# Swapping side chains on a nanobody against a bacterial acetyltransferase

The target is [ribosomal protein bS18]-alanine N-acetyltransferase from *Suttonella indologenes*.

Target sequence: MQVQALAVEAQVYSPQAADALAAIWEDGILLAFACWRSVLDEAELLAIAVAPICRGKGLGKRLLSQLIALWQAQALKIIFLEVREHNLIAQSVYKHCGFREIGRRHAYYPPLRNEIEREDAVLMQKEC

Starting nanobody, numbered sequentially rather than by an antibody scheme: EVQLVESGGGLVQAGGSLRLSCVASGITLSSFYMAWYRQPPGNERDWVATIKIGGTDYADSVKGRFTVSRDNAKNTLYLQMNSLEPEDTATYYCWDARYEIWGQGTLVTVSS

This is the structural model for those sequences.
Amino acid sequence: MQVQALAVEAQVYSPQAADALAAIWEDGILLAFACWRSVLDEAELLAIAVAPICRGKGLGKRLLSQLIALWQAQALKIIFLEVREHNLIAQSVYKHCGFREIGRRHAYYPPLRNEIEREDAVLMQKEC
Amino acid sequence: EVQLVESGGGLVQAGGSLRLSCVASGITLSSFYMAWYRQPPGNERDWVATIKIGGTDYADSVKGRFTVSRDNAKNTLYLQMNSLEPEDTATYYCWDARYEIWGQGTLVTVSS
């Protein structure tokens, strides 16, 4: 329940039953989550979100770094993700974790609240 | 090295159908993240459809008319195009995200 609520608040993909999930909890309060899917040696990070009270403290980068170590231990070779072109904060975090842009999907995301124009998706990847 | 070769383009009347194929060769097909793009005459290359681990996605302009699919045994990606419109006229390109390579393209012309 808290994971779904944070996904909605953060405007990211809401985890499904088939997804792999990692979460950070403190005293019954969800601080962060990430979800992904893998096939063979490839994975896609579907969502990562940090609770509002914990934002700006590096928790998202720390979670992602731990996930990268996990994925390496699972023998994954490449991780993909997609992010809104104007989400520069998330893109910076991904770049610091070794992700790089490899493509774009024009007008993929629906407009954010109070906006008219659709937004490109930036496709990023990291080799493990 | 992976090579991507598109085929199945041609001239078709509006309302018709075509199926494009993209055969990967040179090594075992390795990516579950592949896409179709198209470049209309005089315009930029634009995203059409993606097939990836999380499923398939389509540009709004083709949703409901185009279907992307994959046959792993044949190292082949497909684009089924139905209810074609003159605005679908373009060179269609296959793209593989893992190897970051493009095919040479196949021309689709839709006449009224």

Every structure and binding outcome here is a computational prediction, not a measurement.

## D57L and R98S

In the binder's CDR2, Asp57 forms a salt bridge with target Arg105 and a hydrogen bond with Tyr108. In CDR3, Arg98 pairs with the target's Asp41 and Glu42. What happens when leucine and serine take their places?

The pair is predicted to be severely damaging, so the starting design remains the incumbent. Leu57 only rests against Tyr108, and Ser98 only hydrogen-bonds to Glu42. Losing charge pairs in both loops is a likely cause, though the swaps cannot be judged separately.

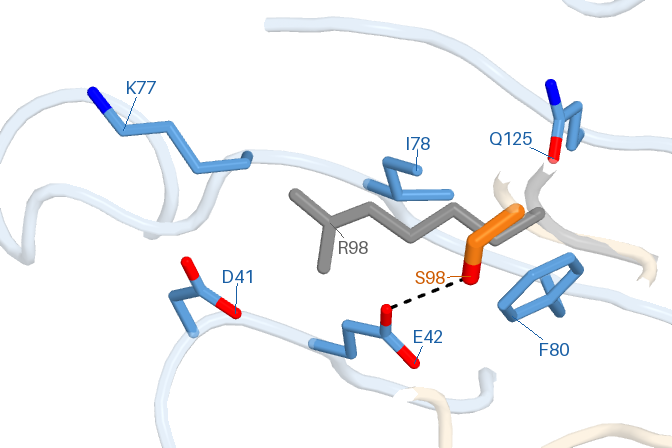
R98S near target Asp41, Glu42 and Ile78, with the old side chain gray, the new one orange and target residues blue. Here and below, any dashes link polar atoms that lie close in one sampled model; the text goes by what most predictions agree on, which may be fewer bonds.

## S31G, G54P and D57T

Binder Ser31 grazes target Glu42, the backbone of Gly54 hydrogen-bonds to Glu44, and Asp57 holds Arg105 and Tyr108. Can glycine, proline and threonine stand in?

The predicted effect is strongly negative, and none is kept. Gly31 has no lasting contact, Thr57 merely leans on Tyr108, and Pro54 loses the bond to Glu44. Proline has no backbone NH to donate, which may account for part of the loss.

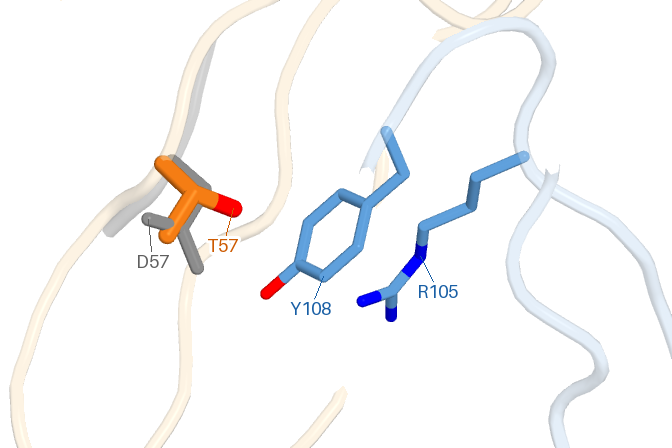
D57T beside target Arg105 and Tyr108.

## F32Y, G54A and E100Q

Binder Phe32 lies against target Val39 and Leu40, Gly54 bonds to Glu44, and Glu100 forms a salt bridge with Arg100. How do three conservative swaps fare?

They are predicted to be tolerated, with no gain to displace the incumbent. Tyr32 keeps the old contacts, Ala54 preserves the backbone bond, and Gln100 hydrogen-bonds to target Arg100 and Gln125. Each seems to do much the same job as its predecessor.

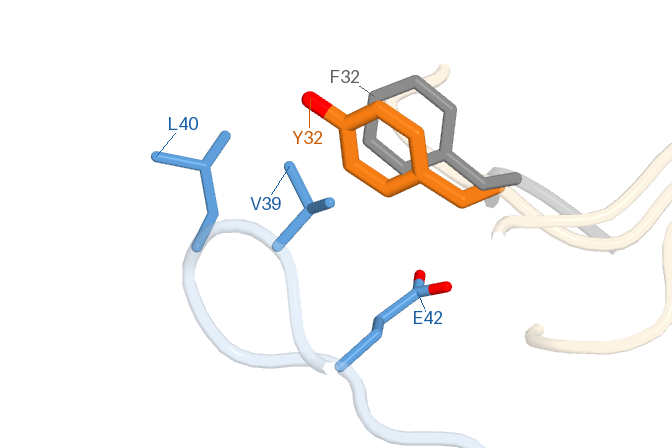
F32Y with target Val39, Leu40 and Glu42.

## Y33N

Tyr33, in the binder's CDR1, touches target Phe80 and Leu123 and hydrogen-bonds to Glu82. What does a smaller asparagine do here?

This swap is predicted to be advantageous and gives a new incumbent. Asn33 keeps the Phe80 contact while giving up Leu123 and Glu82, and binder Asp57 loses its salt bridge. However, binder Ile53 gains a backbone bond to target Glu44, and Lys52 no longer sits close to the like-charged Arg105. Removing the ring may let CDR2 settle more comfortably.

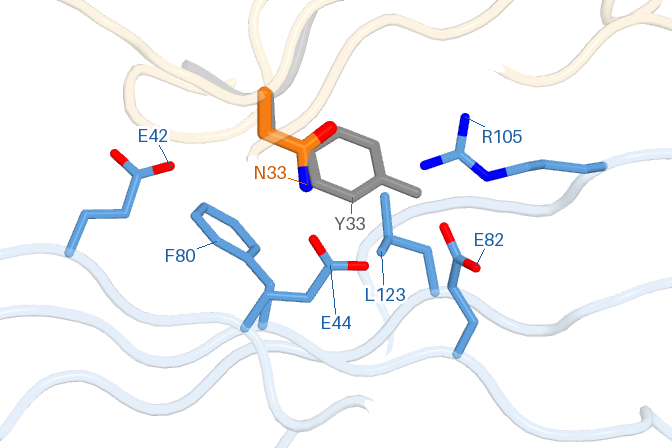
Y33N among target Phe80, Glu82, Arg105 and Leu123.

## F32S and D57Q

Binder Phe32 now covers target Val39, Leu40 and Glu42, while Asp57 hydrogen-bonds to Tyr108. Does anything change with serine and glutamine?

The predicted effect is neutral, and the incumbent stays. Ser32 only brushes Glu42, Gln57 touches Tyr108 without bonding to it, and binder Ile53 gains contact with Glu44. Neither the ring nor that hydrogen bond appears essential.

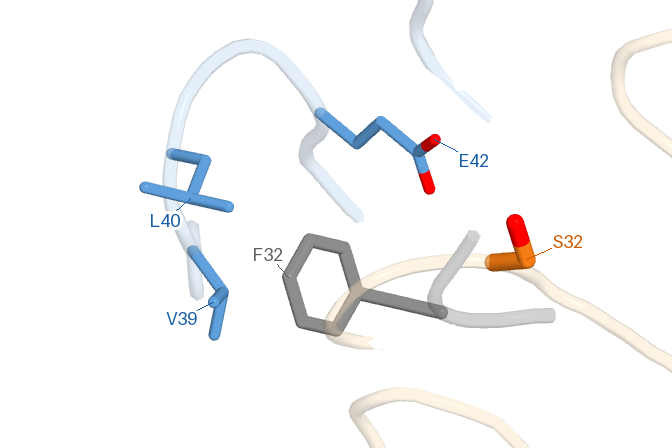
F32S near target Val39, Leu40 and Glu42.

## F32Y and N33K

Binder Phe32 sits over target Val39, Leu40 and Glu42, and Asn33 meets Phe80. What comes of tyrosine and lysine side by side?

The combination is predicted to be very damaging and is dropped. Lys33 forms salt bridges with target Glu44 and Glu82, but binder Lys52 already serves those acids. The new charge also lands near target Arg105, and binder Ile53 loses its backbone bond to Glu44. Since Tyr32 was tolerated in earlier company, crowding by the lysine is the likelier problem.

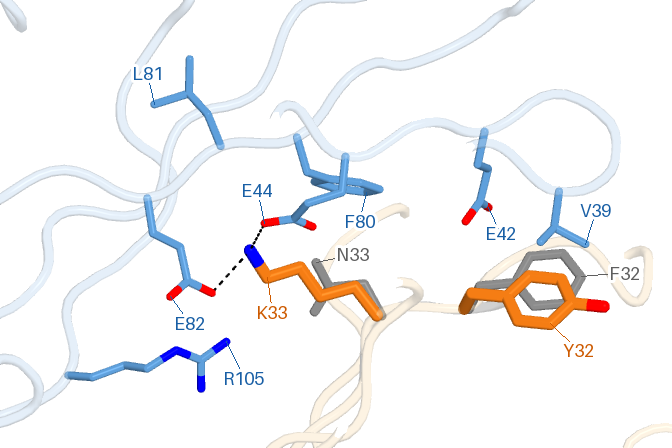
N33K and F32Y with target Val39, Glu44, Phe80, Glu82 and Arg105.

## F32M, K52R and W95I

Binder Phe32 touches target Val39 and Leu40, Lys52 bridges Glu44 and Glu82, and Trp95 lies against Ile102 and Leu123. Are methionine, arginine and isoleucine close enough substitutes?

The predicted effect is sharply negative, leaving the incumbent in place. The variant cannot be reliably positioned on the target, so no contacts explain the result. Reshaping a central charge while shrinking a broad hydrophobic side chain may be too much.

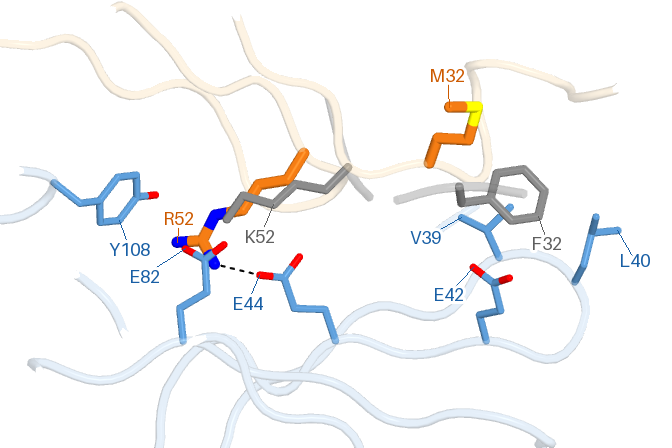
K52R and F32M with target Val39, Leu40, Glu44 and Glu82.

## K52A and I53V

Next to Lys52 and its salt bridges, binder Ile53 lies along the target strands at Arg37, Val39, Glu42 and Ala43. What if both are shortened?

Heavy damage is predicted, and both swaps are discarded. Ala52 hardly reaches Glu44, while Val53 touches only Arg37 through Val39 and lacks the backbone bond to Glu44. Leaving the target's two glutamates without their lysine is a plausible cause, although the valine may contribute.

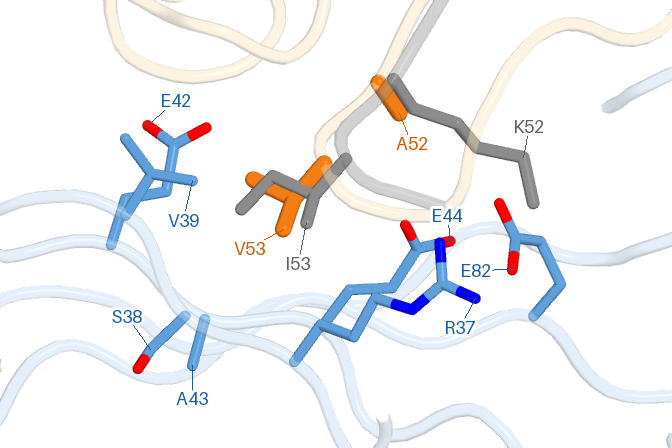
I53V and K52A with target Arg37, Val39, Glu44 and Glu82.

## L29I and R98K

Binder Leu29 skims target Asp41, and Arg98 pairs with Asp41 and Glu42 while touching Ile78. How do isoleucine and lysine compare?

Both together are predicted to be tolerated, and the incumbent is unchanged. Ile29 makes no stable contact, and Lys98 touches the acidic patch only lightly. A nearby positive charge may be enough, even without firm salt bridges.

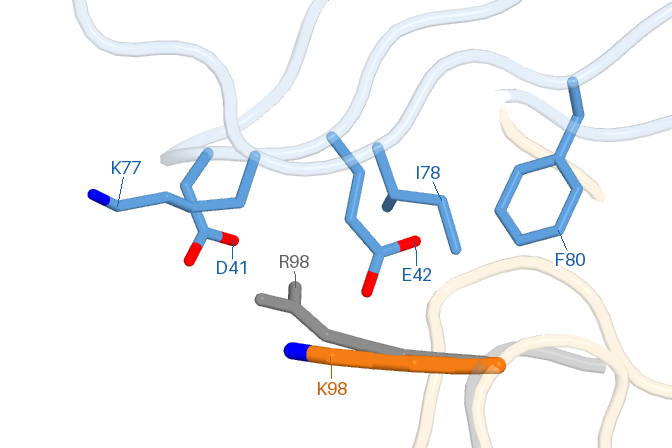
R98K near target Asp41, Glu42 and Ile78.

## G54Y

Binder Gly54 meets target Glu44 through its backbone alone. What does adding a tyrosine ring do?

The swap is predicted to be damaging and is not carried forward. Tyr54 reaches target Arg37 and Leu46 and hydrogen-bonds to Glu44. Elsewhere, binder Phe32 loses contact with Leu40, Asn33 with Phe80, and Lys52 some of its fit against Glu82. The ring seems to win its contacts by shifting the rest of the binder.

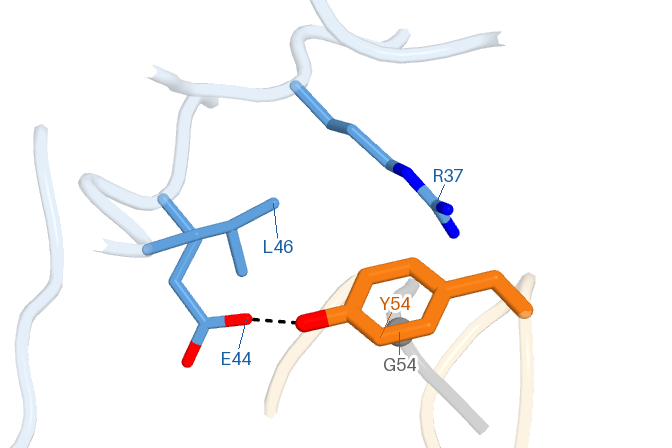
G54Y with target Arg37, Glu44 and Leu46, the old binder laid onto the new pose.

## N33Y, I53P and D57E

Binder Asn33 touches target Phe80, Ile53 bonds to Glu44 through its backbone, and Asp57 bonds to Tyr108. What follows from restoring the tyrosine alongside a proline and a glutamate?

The predicted effect is negative, so the incumbent holds. Tyr33 regains its bond to target Glu82, but binder Lys52 loses its salt bridge there, and Glu57 brings a like charge close. Pro53 gives up the backbone bond, along with Arg37 and Val39. Any of these could contribute.

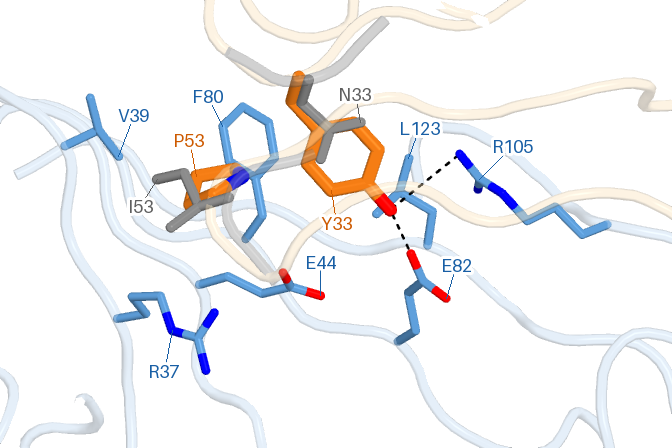
I53P and N33Y with target Arg37, Val39, Glu44, Phe80 and Glu82.

## G54Q, R98N and E100Q

Binder Gly54 bonds to target Glu44, Arg98 pairs with Asp41 and Glu42, and Glu100 pairs with Arg100. Can neutral amides serve at all three sites?

This set is predicted to be highly damaging and is set aside. No dependable binding arrangement emerges, so the cause is uncertain. Gln100 appeared in a tolerated variant, which casts more suspicion on added bulk at 54 and lost charge at 98.

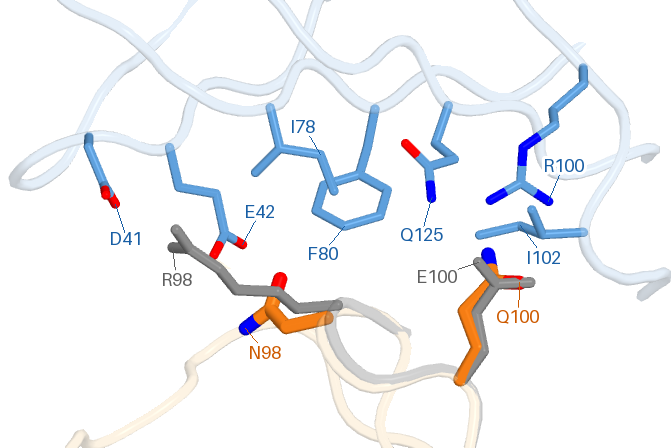
R98N and E100Q with target Asp41, Glu42, Arg100 and Gln125, the variant laid onto the earlier design's pose.

## F32S and G54S

Binder Phe32 still rests on target Val39, Leu40 and Glu42, and Gly54 offers Glu44 only its backbone. What about serine at both?

The predicted effect is positive, and this becomes the incumbent. Ser32 hydrogen-bonds to Glu42 through both backbone and side chain, and touches target Phe80. Ser54 bonds to Glu44 in the same two ways. Small hydroxyl side chains seem to suit this acidic strand. F32S brought no gain alongside D57Q, so Ser54 or the pairing may be responsible.

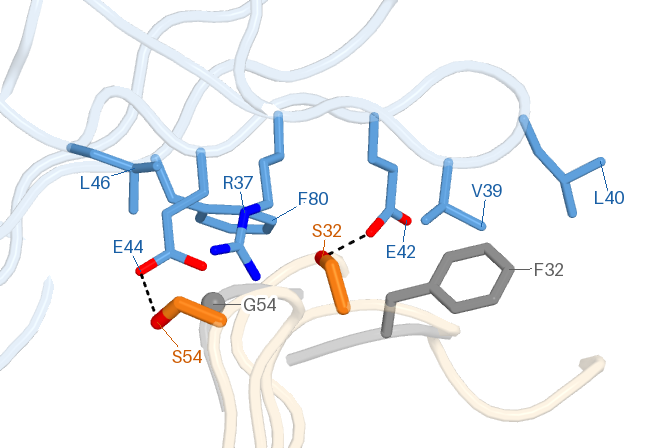
F32S and G54S with target Val39, Glu42, Glu44 and Phe80.

## S30R, S32A and T50V

Binder Ser30 and Ser32 hydrogen-bond to target Glu42, and Thr50 does so with Arg105. What happens when arginine, alanine and valine replace these hydroxyl-bearing residues?

The trio is predicted to be advantageous, and all three swaps enter the incumbent. Arg30 lies against target Leu40, Ala32 keeps the backbone bond to Glu42 and the Phe80 contact, and Val50 still touches Arg105. Binder Trp47 gains a hydrogen bond to the backbone of target His106, and Lys52 reaches Phe80. A closer fit may outweigh the lost bonds, but no single swap can take the credit.

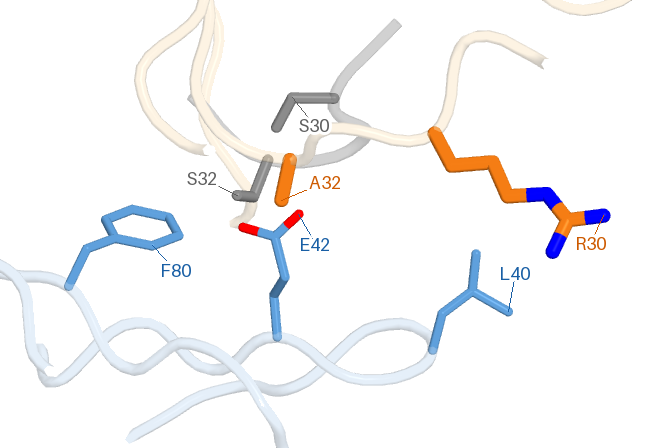
S32A and S30R with target Leu40, Glu42 and Phe80.

## R98N

Binder Arg98 continues to pair with target Asp41 and Glu42 and to touch Ile78. How does asparagine fare there as the only swap?

It is predicted to be damaging, so arginine stays. Asn98 makes only glancing contacts, and binder Ala97 loses its backbone bond to target Gln125. Binder Arg30 picks up a salt bridge with Asp41, apparently without compensating. Together with the tolerated lysine, this suggests that position 98 needs a long, positive side chain.

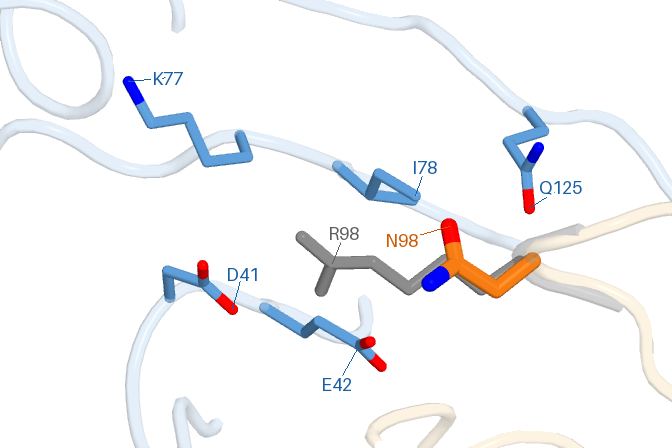
R98N near target Asp41, Glu42, Ile78 and Gln125.

## S31H, K52Y and E100R

Binder Ser31 brushes target Glu42, Lys52 bridges Glu44 and Glu82, and Glu100 pairs with Arg100. What do histidine, tyrosine and arginine make of these sites?

A large negative effect is predicted, and the incumbent is retained. The variant has no trustworthy placement to inspect. On chemical grounds, tyrosine cannot balance the glutamates, and arginine at 100 would face the target's own Arg100.

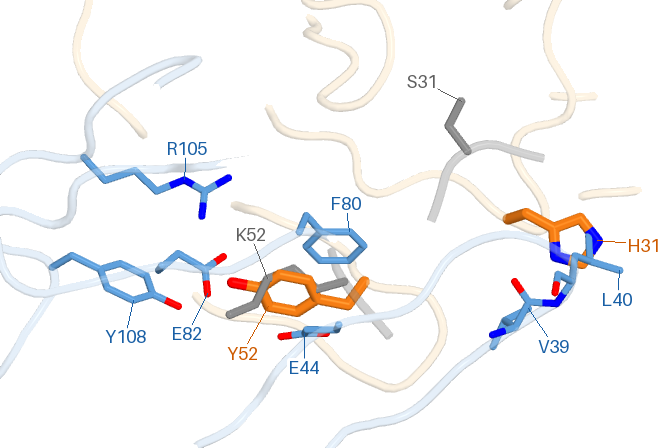
K52Y and S31H with target Val39, Glu44, Phe80 and Glu82, the variant laid onto the earlier design's pose.

## A97D

Binder Ala97 hydrogen-bonds to target Gln125 through its backbone. How does an aspartate behave here?

The predicted effect is negative, and alanine is kept. Asp97 forms a salt bridge with target Arg105 and presses against Phe80 and Ile102. The Gln125 bond disappears, and binder Ala32 and Lys52 both lose Phe80. Placing a carboxylate among hydrophobic residues probably costs more than the bridge returns.

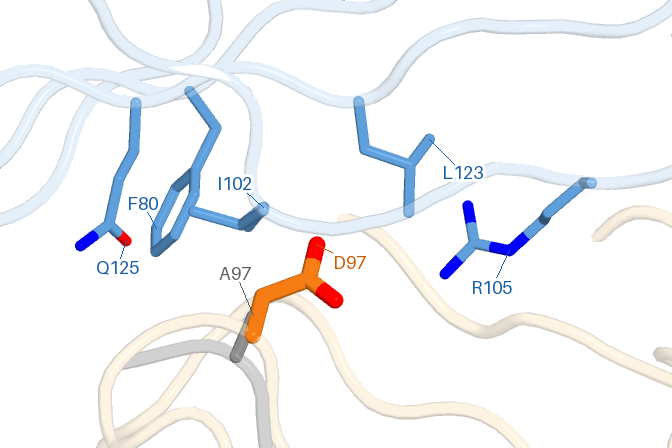
A97D among target Phe80, Ile102, Arg105 and Gln125.

## V50T, K52R and S54A

Binder Val50 touches target Arg105, Lys52 meets Glu44, Phe80 and Glu82, and Ser54 bonds to Glu44. Do threonine, arginine and alanine work as replacements?

They are predicted to be severely damaging, and the incumbent stands. Thr50 hydrogen-bonds to Arg105, Ala54 keeps only its backbone bond, and Arg52 retains the salt bridges but loses Phe80. Binder Ala32 also loses Phe80, and Trp47 its bond to His106. Arginine may fit poorly despite its charge, though it is never tried alone.

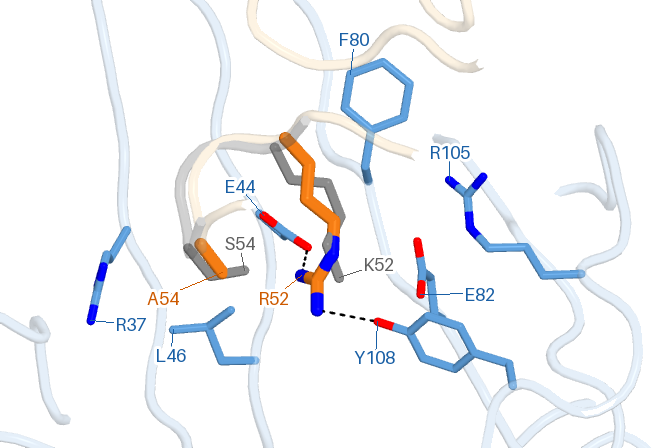
K52R and S54A with target Glu44, Phe80, Glu82 and Arg105.

## What this target wants

The best design carries S30R, F32A, Y33N, T50V and G54S. It is predicted to bind far better than the starting nanobody, with a confidently modelled interface.

Its sequence: EVQLVESGGGLVQAGGSLRLSCVASGITLRSANMAWYRQPPGNERDWVAVIKISGTDYADSVKGRFTVSRDNAKNTLYLQMNSLEPEDTATYYCWDARYEIWGQGTLVTVSS

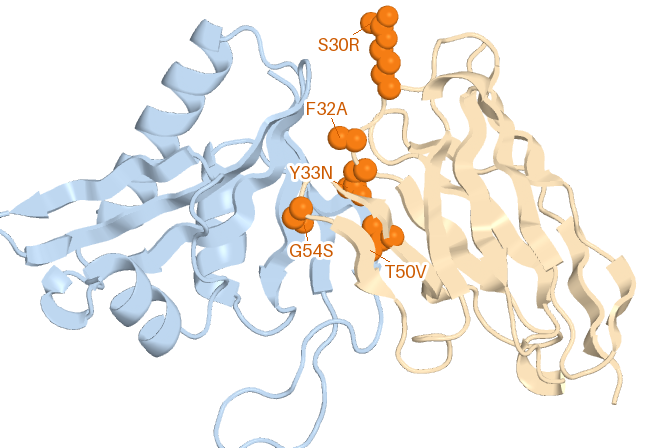
The final complex, with the target pale blue, the binder pale orange and side chains that differ from the start as orange spheres.

The predictions favor positive charges facing the target's acids: lysine at binder position 52 for Glu44 and Glu82, and arginine or perhaps lysine at 98 for Asp41 and Glu42. Every variant replacing Lys52 fares much worse, though each carries other swaps too.

Around those charges, they favor small residues: alanine or serine at 32, asparagine at 33, serine at 54 and alanine at 97. These appear to let the binder sit close to target Phe80 and form backbone bonds with Glu42, Glu44 and Gln125.

Hydrophobic contact comes from binder Ile53 along the strand holding target Val39, Trp95 against Ile102 and Leu123, and Trp47 and Val50 against Arg105. Binder Asp57, Asp60 and Glu100 supply polar partners for target Tyr108, Arg118 and Arg100, though glutamine seems acceptable at 57 and 100.

The predictions discourage bulk at 33 or 54, an acid at 97 and a short neutral residue at 98. With less certainty, they also argue against proline at 53 or 54. On this surface, a new salt bridge or ring contact seems worth little if it displaces its neighbors.